A methionine near the end of the target's chain is the landmark of this site, with side chains from both CDR2 and CDR3 of the starting nanobody gathered around it. The target is the small ribosomal subunit protein uS15 from Neorickettsia, or possibly one domain of it. All structures and binding outcomes here come from computation, and none has been measured in an experiment.

Target sequence: MVDEKAEVIKKFRTADNDTGSAFVQVALFTRRINNLTRHLQGFKKDYSSRLGLLKIISKRRRLLNYLAKNDCQGCKNLMEMLDIRK

Starting nanobody, 126 residues: QVQLVESGGGLVQAGGSLRLSCAVSGRTDDLLAVGWFRQAPGKEREFVAGITLVSDKTYVADSAKGRFTISRDNAKNSVYLQMDSLKPEDTALYYCAAALVLNPYGFFEAGSYDYWGQGTQVTVSS

A model of the two together, with the target as the first chain:
């Protein structure tokens, strides 16, 4: 009985998983975008990789729009941390 | 499966400088951030400085702003904390930590970091 209260308190420390997952996905997409952008500076005619880059940028934009609607301040903070411009 | 090894701590007089190093090894590809935290006796760990590994954006706690600088050397998988104008209140055990998850609210929180070093003692005498 005594340990129930302590365990319940610890379990309620759960973050919002939908928003938290979107923050992580934006960061991972940004890493891929930066890597592909660097690659394309050395391989200017790799059109397949350029198409992939555009698709990842579009996916990140959709997640950023979702975050802006659901957690505007968190979205602004993340964009600053990752140096993402509008 | 990530190891963090701090070095560079020691005893220094007030006004002096130290440079802490954090060697990061293992599966480092998924890490999104590295941070420095410190813990004085009887206190909780507090954020000192951090760097995002995606874009090298740096953050320094207000208590250390203008005195401490965080940087990294990607070729050596190392993160550095340059500490200048040290004060006795900077005396603490300094930890390097790494995070798999980047959350803008959790970046400054010790509980959001997944891997920790053993700590290196910094002692500043007056």
């Amino acid at each position: 009985m005594v340990d129930e209260k302590a365990e319940v308190i610890k379990k309620f420390r759960t973050a919002d998983n939908d928003t938290g997952s979107a923050f992580v996905q934006v960061a991972l997409f940004t890493r891929r975008i930066n890597n592909l952008t660097r690659h394309l500076q050395g391989f200017k005619k790799d059109y397949s990789s350029r198409l992939g880059l555009l698709k990842i940028i579009s996916k990140r934009r959709r997640l950023l729009n979702y975050l802006a609607k659901n957690d505007c301040q968190g979205c602004k903070n993340l964009m600053e941390m990752l140096d993402i411009r509008k | 499966q990530v190891q963090l090894v701090e070095s560079g701590g020691g005893l220094v007089q007030a006004g002096g400088s130290l440079r802490l190093s954090c060697a990061v090894s293992g599966r480092t590809d998924d890490l999104l951030a590295v941070g420095w935290f410190r813990q004085a006796p009887g206190k909780e760990r507090e954020f000192v400085a951090g760097i995002t590994l995606v874009s090298d954006k740096t953050y320094v706690a207000d208590s250390a702003k203008g005195r401490f600088t965080i940087s990294r050397d990607n070729a050596k998988n190392s993160v550095y904390l340059q500490m200048d104008s040290l004060k006795p209140e900077d005396t603490a055990l300094y930890y390097c930590a790494a995070a798999l998850v980047l959350n803008p609210y959790g970046f400054f929180e010790a509980g959001s970091y997944d891997y920790w070093g053993q700590g290196t003692q910094v002692t500043v005498s007056s």

Numbering runs sequentially along each chain and follows no antibody scheme. The methionine is the target's Met81, part of a mostly helical surface that includes the nonpolar Phe23, Val24, Leu78 and Leu82, with Arg31 and Asp71 as charged neighbours. The binder's Thr52, Ser55 and Tyr59 hydrogen-bond to the backbone of Met81, while its Pro104 and Tyr105 lie against the target's Phe23 and Gly74. Each step mutates the reference, meaning the best design so far, and is judged against it.

The first step combines S55N and N103Y, and predicted binding worsens. In the reference, the binder's Ser55 in CDR2 hydrogen-bonds to the backbone of the target's Met81 and Leu82, while Asn103 in CDR3 only grazes the target's Phe23. The variant has no reliable pose. Asparagine may be too long to reproduce serine's close approach, or tyrosine too bulky beside Phe23, and the step cannot separate the two.

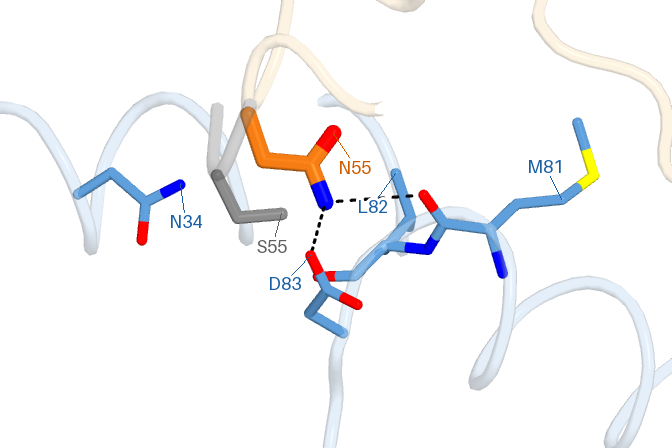
S55N is shown with the old side chain in gray, the new one in orange, and the target's Asn34, Met81, Leu82 and Asp83 in blue. The close-ups each come from a single predicted structure, whose polar contacts are dashed; the text follows the consensus of the predictions, so the two can differ.

With Y105M, the nanobody is predicted to bind more loosely. Its Tyr105, in CDR3, rests on the target's Phe23, Asp71 and Gly74 and hydrogen-bonds to Asp71 and the Gly74 backbone. Methionine retains nonpolar bulk but has neither a ring nor a side-chain donor, which may be why the complex cannot be modelled with confidence.

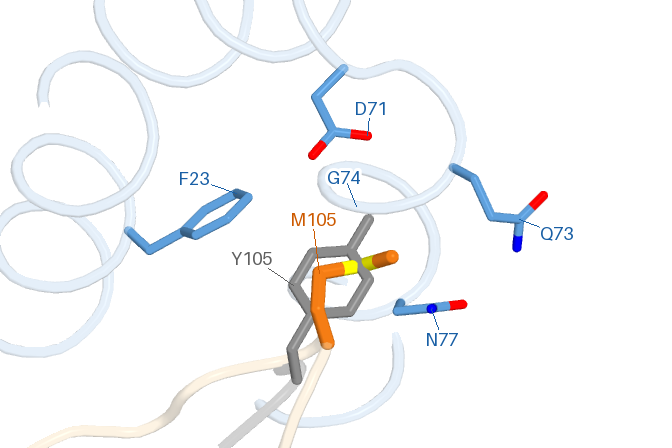
Y105M is shown beside the target's Phe23, Asp71, Gln73, Gly74 and Asn77.

The computed outcome for Y105A, set against the reference, is a loss. Cutting the side chain back to a methyl group removes the ring that covers the target's Phe23 and Gly74, along with the hydroxyl available to Asp71. No dependable pose emerges, suggesting that simply making room here does not help.

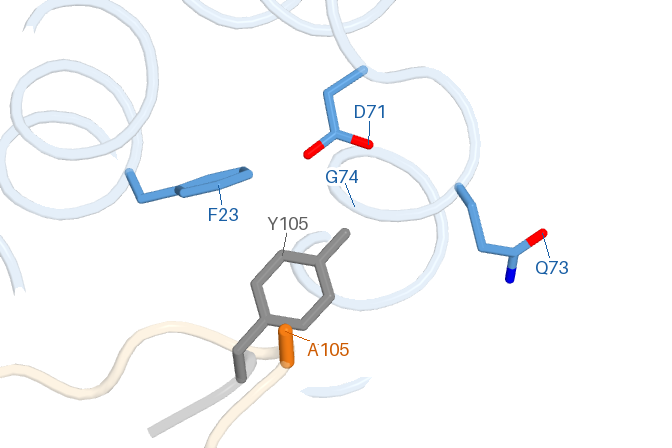
Y105A is shown with the target's Phe23, Asp71, Gln73 and Gly74.

Modelled binding with Y105V worsens, and the placement is again uncertain. Valine is short, branched and unable to donate a side-chain hydrogen bond to the target's Asp71. Taken with methionine and alanine, it implies that nonpolar character alone is insufficient at binder position 105.

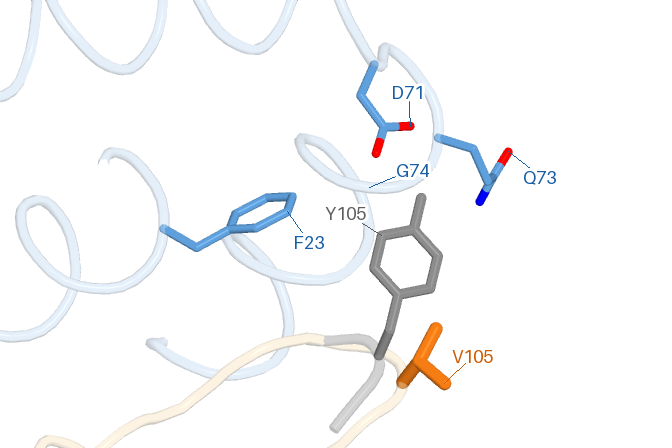
Y105V is shown near the target's Phe23, Asp71, Gln73 and Gly74.

With T52V and Y105H together, the nanobody is predicted to bind far more tightly. In CDR2, Val52 gives up threonine's hydrogen bond to the target's Met81 backbone but still lies against that residue, trading a hydroxyl for a methyl beside a greasy side chain. His105 keeps the hydrogen bond to the target's Asp71 and sits against Asp71, Gln73 and Gly74, without tyrosine's Phe23 contact or its bond to the Gly74 backbone. The binder's Pro104 gains a backbone hydrogen bond to the target's Asn77, while Pro104 and Phe108 both come away from Met81.

Histidine shares with tyrosine a flat ring and a donor, which all the nonpolar replacements lack, so these plausibly matter at 105. Neither mutation is tested alone, so the gain belongs to the pair. Both carry forward into the new reference.

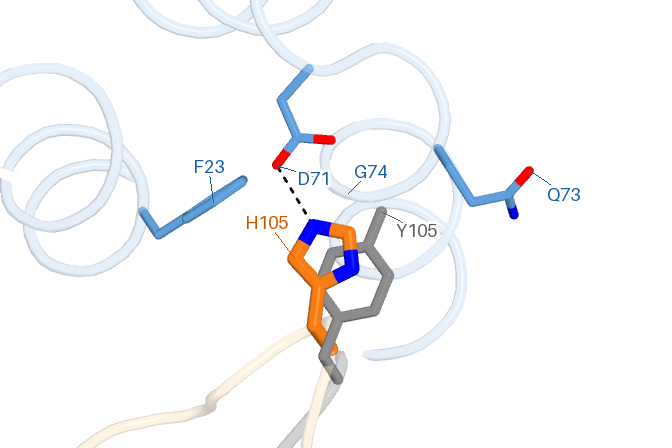
Y105H is shown with the target's Phe23, Asp71, Gln73 and Gly74, the old binder laid onto the new pose.

For L100M, the predicted result is a wash. The binder's Leu100, in CDR3, leans on the target's Glu4 and Val8, whereas methionine only brushes Val8. Meanwhile the binder's Leu102 picks up the target's Leu78. These small changes may offset each other, or this edge of the site may contribute little. The reference keeps leucine.

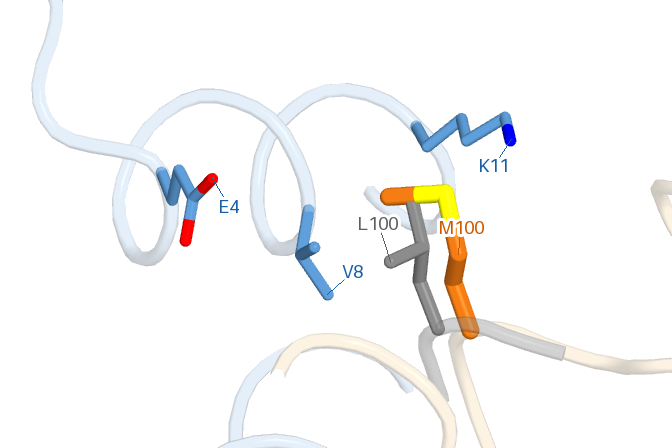
L100M is shown beside the target's Glu4, Val8 and Lys11.

Predicted binding with D29S and G111S improves. Binder position 29, in CDR1, hydrogen-bonds to the target's Arg31 through its backbone, so serine preserves the bond despite dropping the negative charge. Position 111, in CDR3, has no lasting target contact as either residue. The binder's Leu102 gains contact with the target's Leu78, but that also happens with L100M, to no net benefit. The contacts leave the improvement largely unexplained, and both mutations join the reference.

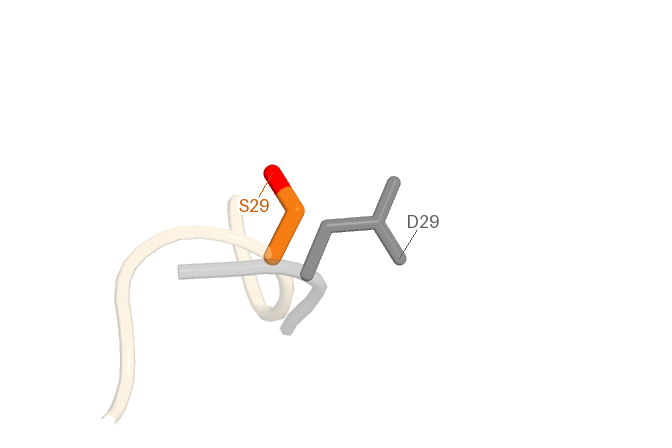
D29S is shown with no target residue close enough to be drawn.

Carrying L100I and P104R, the nanobody is expected to bind far more loosely. Its Leu100 makes only glancing contact with the target's Lys5 in this reference, but Pro104 nestles against Phe23, Gly74 and Leu78 and bonds through its backbone to Asn77. The variant has no trustworthy pose. A long, charged arginine seems a poor match for that compact, largely nonpolar spot, though isoleucine may share the blame.

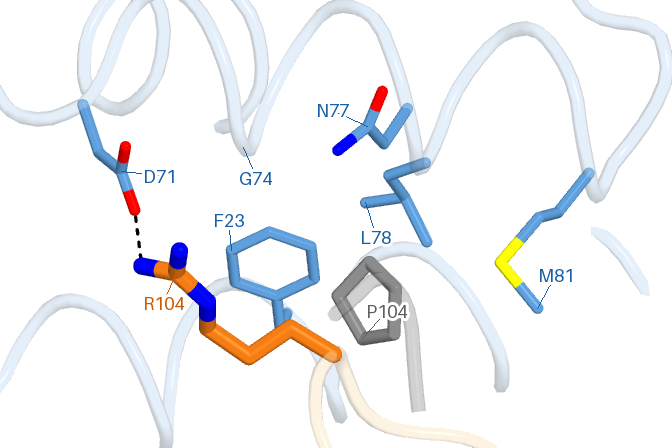
P104R is shown among the target's Phe23, Asp71, Gly74, Asn77, Leu78 and Met81.

The computed outcome for L100E with L102Y is a large loss, with no convincing pose. The binder's Leu102 normally fits against the target's Leu78, Met81 and Leu82, a hydrophobic cluster that a longer, hydroxyl-tipped ring could crowd. Glutamate at 100 brings an acid close to the target's Lys5 but also toward its Glu4. Either change could be responsible.

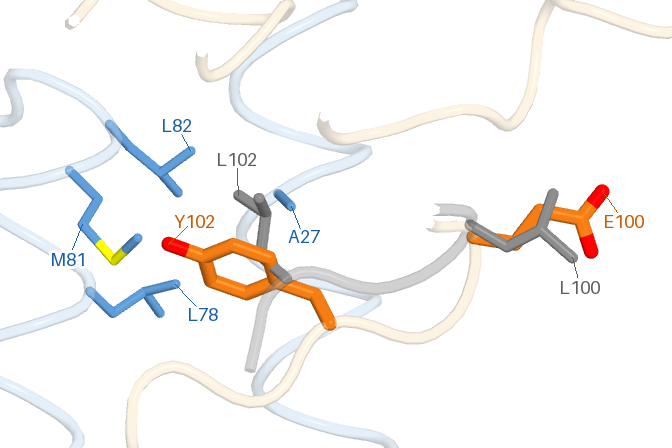
L102Y and L100E are shown with the target's Ala27, Leu78, Met81 and Leu82.

Modelled binding with D30P and P104N worsens sharply, and the nanobody cannot be placed reliably. Its Asp30, in CDR1, scarcely reaches the target's Met1, so there is little direct contact to lose, although proline could distort that loop. Asparagine at 104 frees a constrained backbone and sets a polar amide where proline meets the target's Phe23 and Leu78. Both effects are plausible costs.

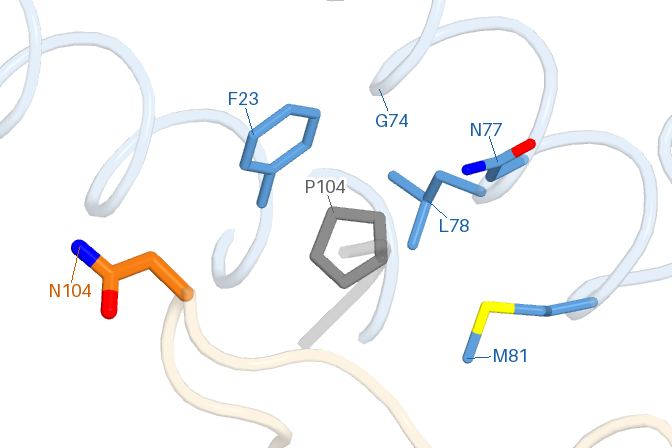
P104N is shown with the target's Phe23, Gly74, Asn77, Leu78 and Met81, the variant laid onto the earlier design's pose.

With D30E, the nanobody is predicted to bind about as well as the reference. The longer acid exchanges a faint touch on the target's Met1 for an equally faint one on Arg31. Opposite charges are near each other, but no steady salt bridge appears, and aspartate stays.

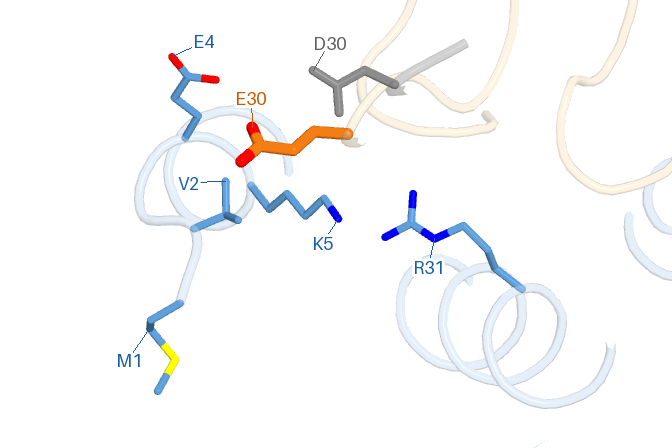
D30E is shown near the target's Met1, Val2, Glu4, Lys5 and Arg31.

For V54Q with F107Y, the prediction is a heavy loss. The binder's Val54, in CDR2, sits against the target's Thr30, Arg31 and Leu82 and makes a backbone hydrogen bond to Asn34. Glutamine retains only the Arg31 contact. Tyr107, in CDR3, still meets the target's Met81 as phenylalanine does, but the binder's Lys57 loses Met81 and its Val101 loses the target's Val24. Compact valine appears to suit its niche better than a long polar chain, although the added hydroxyl at 107 may also be costly.

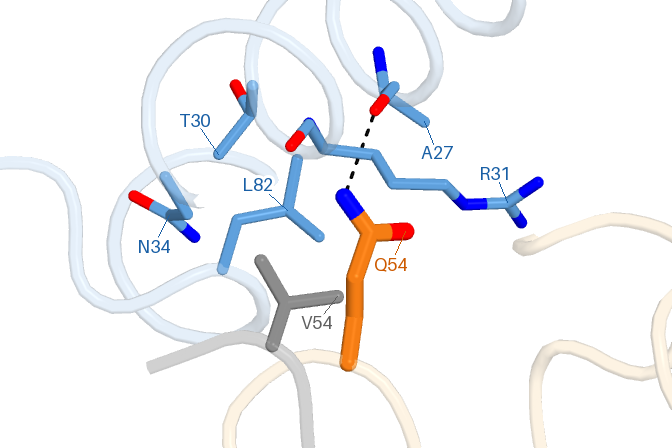
V54Q is shown with the target's Ala27, Thr30, Arg31, Asn34 and Leu82.

Predicted binding with G106R improves. Neither glycine nor arginine at this CDR3 position holds a steady contact with the target, but the surroundings adjust. The binder's Leu32 now meets the target's Ala27, and its Asn103 settles against Phe23. Pro104 trades its backbone hydrogen bond to the target's Asn77 for side-by-side contact, and His105 leaves Gln73. Replacing a flexible glycine may favor a loop shape that fits the site better, though that is an inference. Arg106 becomes part of the reference.

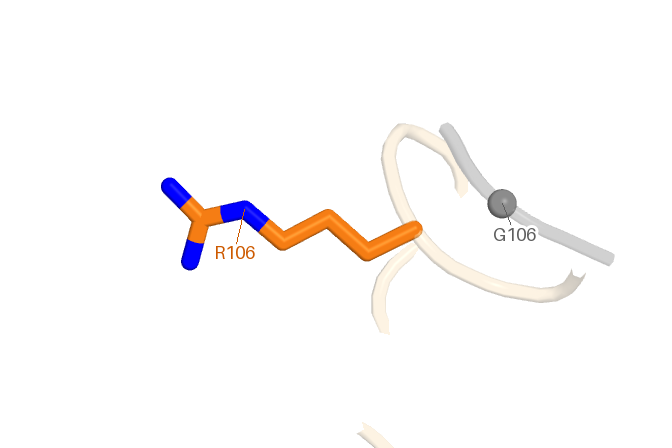
G106R is shown without target residues, since none lies close enough to be drawn.

With S29L and L102R, the nanobody is expected to bind much more loosely, and its pose shifts. Leu29 loses the backbone hydrogen bond to the target's Arg31 and only skims Leu28 and Arg31. Arg102 abandons leucine's place on the target's Met81 and Leu82, barely reaching Gly20 and Phe23. Elsewhere, the binder's Leu32 moves from Ala27 to Met81, its Lys57 leaves Met81 for the Glu80 backbone, and its Val101 replaces Asn103 against Phe23. A charge driven out of a hydrophobic patch would explain the rearrangement, but S29L may contribute.

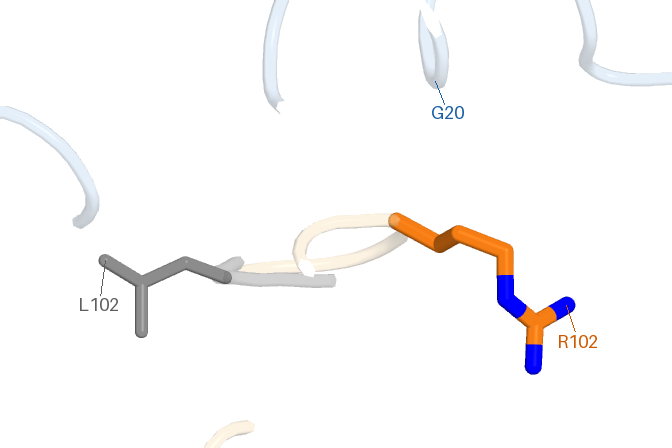
L102R is shown near the target's Gly20, with the old binder laid onto the new pose.

The computed outcome for A110P is a wash. This CDR3 position makes no sustained contact with the target before or after the mutation. The loop apparently accommodates proline's restricted backbone without profiting from it, and the reference retains alanine.

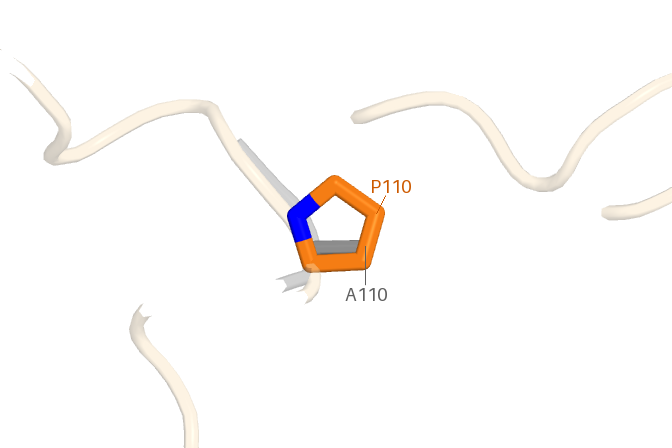
A110P is shown with no target residue near enough to appear.

Modelled binding with D30E, now on the reference containing Arg106, holds. The binder's Asp30 lightly touches the target's Lys5 and Arg31, while glutamate grazes only Arg31. As before, the extra methylene produces no firm pairing, and the mutation is not kept.

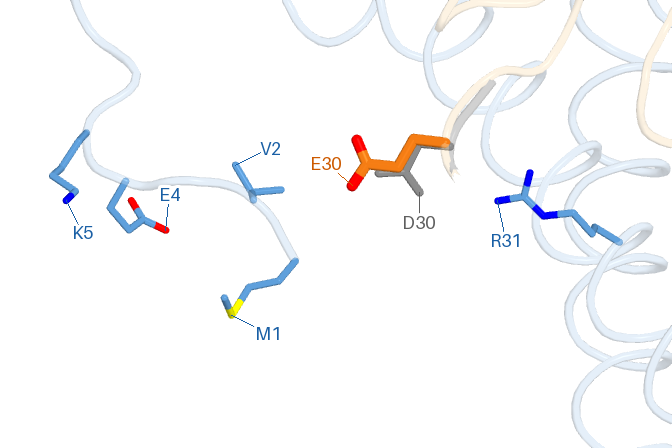
D30E is shown again with the target's Met1, Val2, Glu4, Lys5 and Arg31.

Given Y59P and P104G, the nanobody is predicted to bind far more loosely, and no credible pose is found. Proline at 59 removes a CDR2 ring that rests on the target's Met81 and may disturb the local strand. Glycine at 104 removes the ring lying against the target's Phe23, Gly74, Asn77 and Leu78. Every replacement of Pro104 accompanies a large loss, which points to its importance, but each comes with a second mutation.

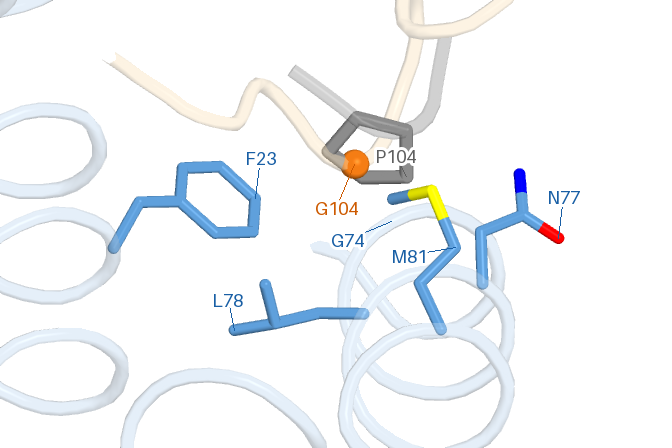
P104G is shown beside the target's Phe23, Gly74, Asn77, Leu78 and Met81.

For D30E with F107Y, the predicted outcome is a large loss. The binder's Glu30 just brushes the target's Glu4 and Arg31, and Tyr107 remains on Met81. Pro104 regains its backbone bond to the target's Asn77, but Asn103 and His105 both lose contact with Phe23. Since D30E alone is neutral on this reference, F107Y is the likely cause, consistent with its earlier pairing with V54Q. The hydroxyl may be awkward to accommodate and may nudge CDR3 away from Phe23.

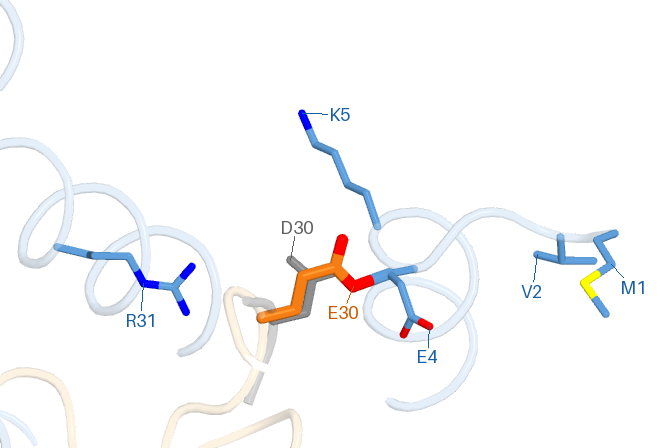
D30E is shown alongside the target's Met1, Val2, Glu4, Lys5 and Arg31.

The best design overall is the reference established by G106R, which carries D29S, T52V, Y105H, G106R and G111S. Its interface is modelled with confidence, and it is predicted to bind far better than the starting nanobody.

Final sequence: QVQLVESGGGLVQAGGSLRLSCAVSGRTSDLLAVGWFRQAPGKEREFVAGIVLVSDKTYVADSAKGRFTISRDNAKNSVYLQMDSLKPEDTALYYCAAALVLNPHRFFEASSYDYWGQGTQVTVSS

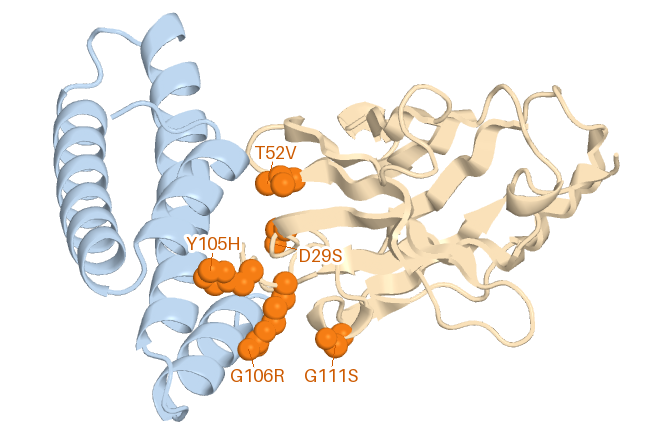
The whole final complex is shown with the target in pale blue, the binder in pale orange, and the side chains that differ from the start as orange spheres.

The predictions favor a binder that surrounds the target's Met81 and Leu82 with mostly nonpolar surface. Binder positions 52, 54, 59, 102 and 107 provide it with valine, valine, tyrosine, leucine and phenylalanine, helped by Lys57 and by a small Ser55 that bonds to the Met81 backbone. Toward the target's Phe23, Gly74 and Leu78, they favor proline at 104 and, at 105, a ring able to donate a hydrogen bond to Asp71, with histidine in the best design. Serine suffices at 29, where the backbone engages the target's Arg31. Loop positions without direct contact also deserve attention, as Arg106 shows, while the conservative changes at 30 and 100 and proline at 110 offer no predicted gain on their own.

The clearest things to avoid are aliphatic side chains at 105 and, very probably, tyrosine at 107. On the less certain evidence of paired mutations, the predictions also disfavor replacing Pro104 or Tyr59, enlarging Ser55 or Asn103, and putting long polar or charged side chains at 54 or 102.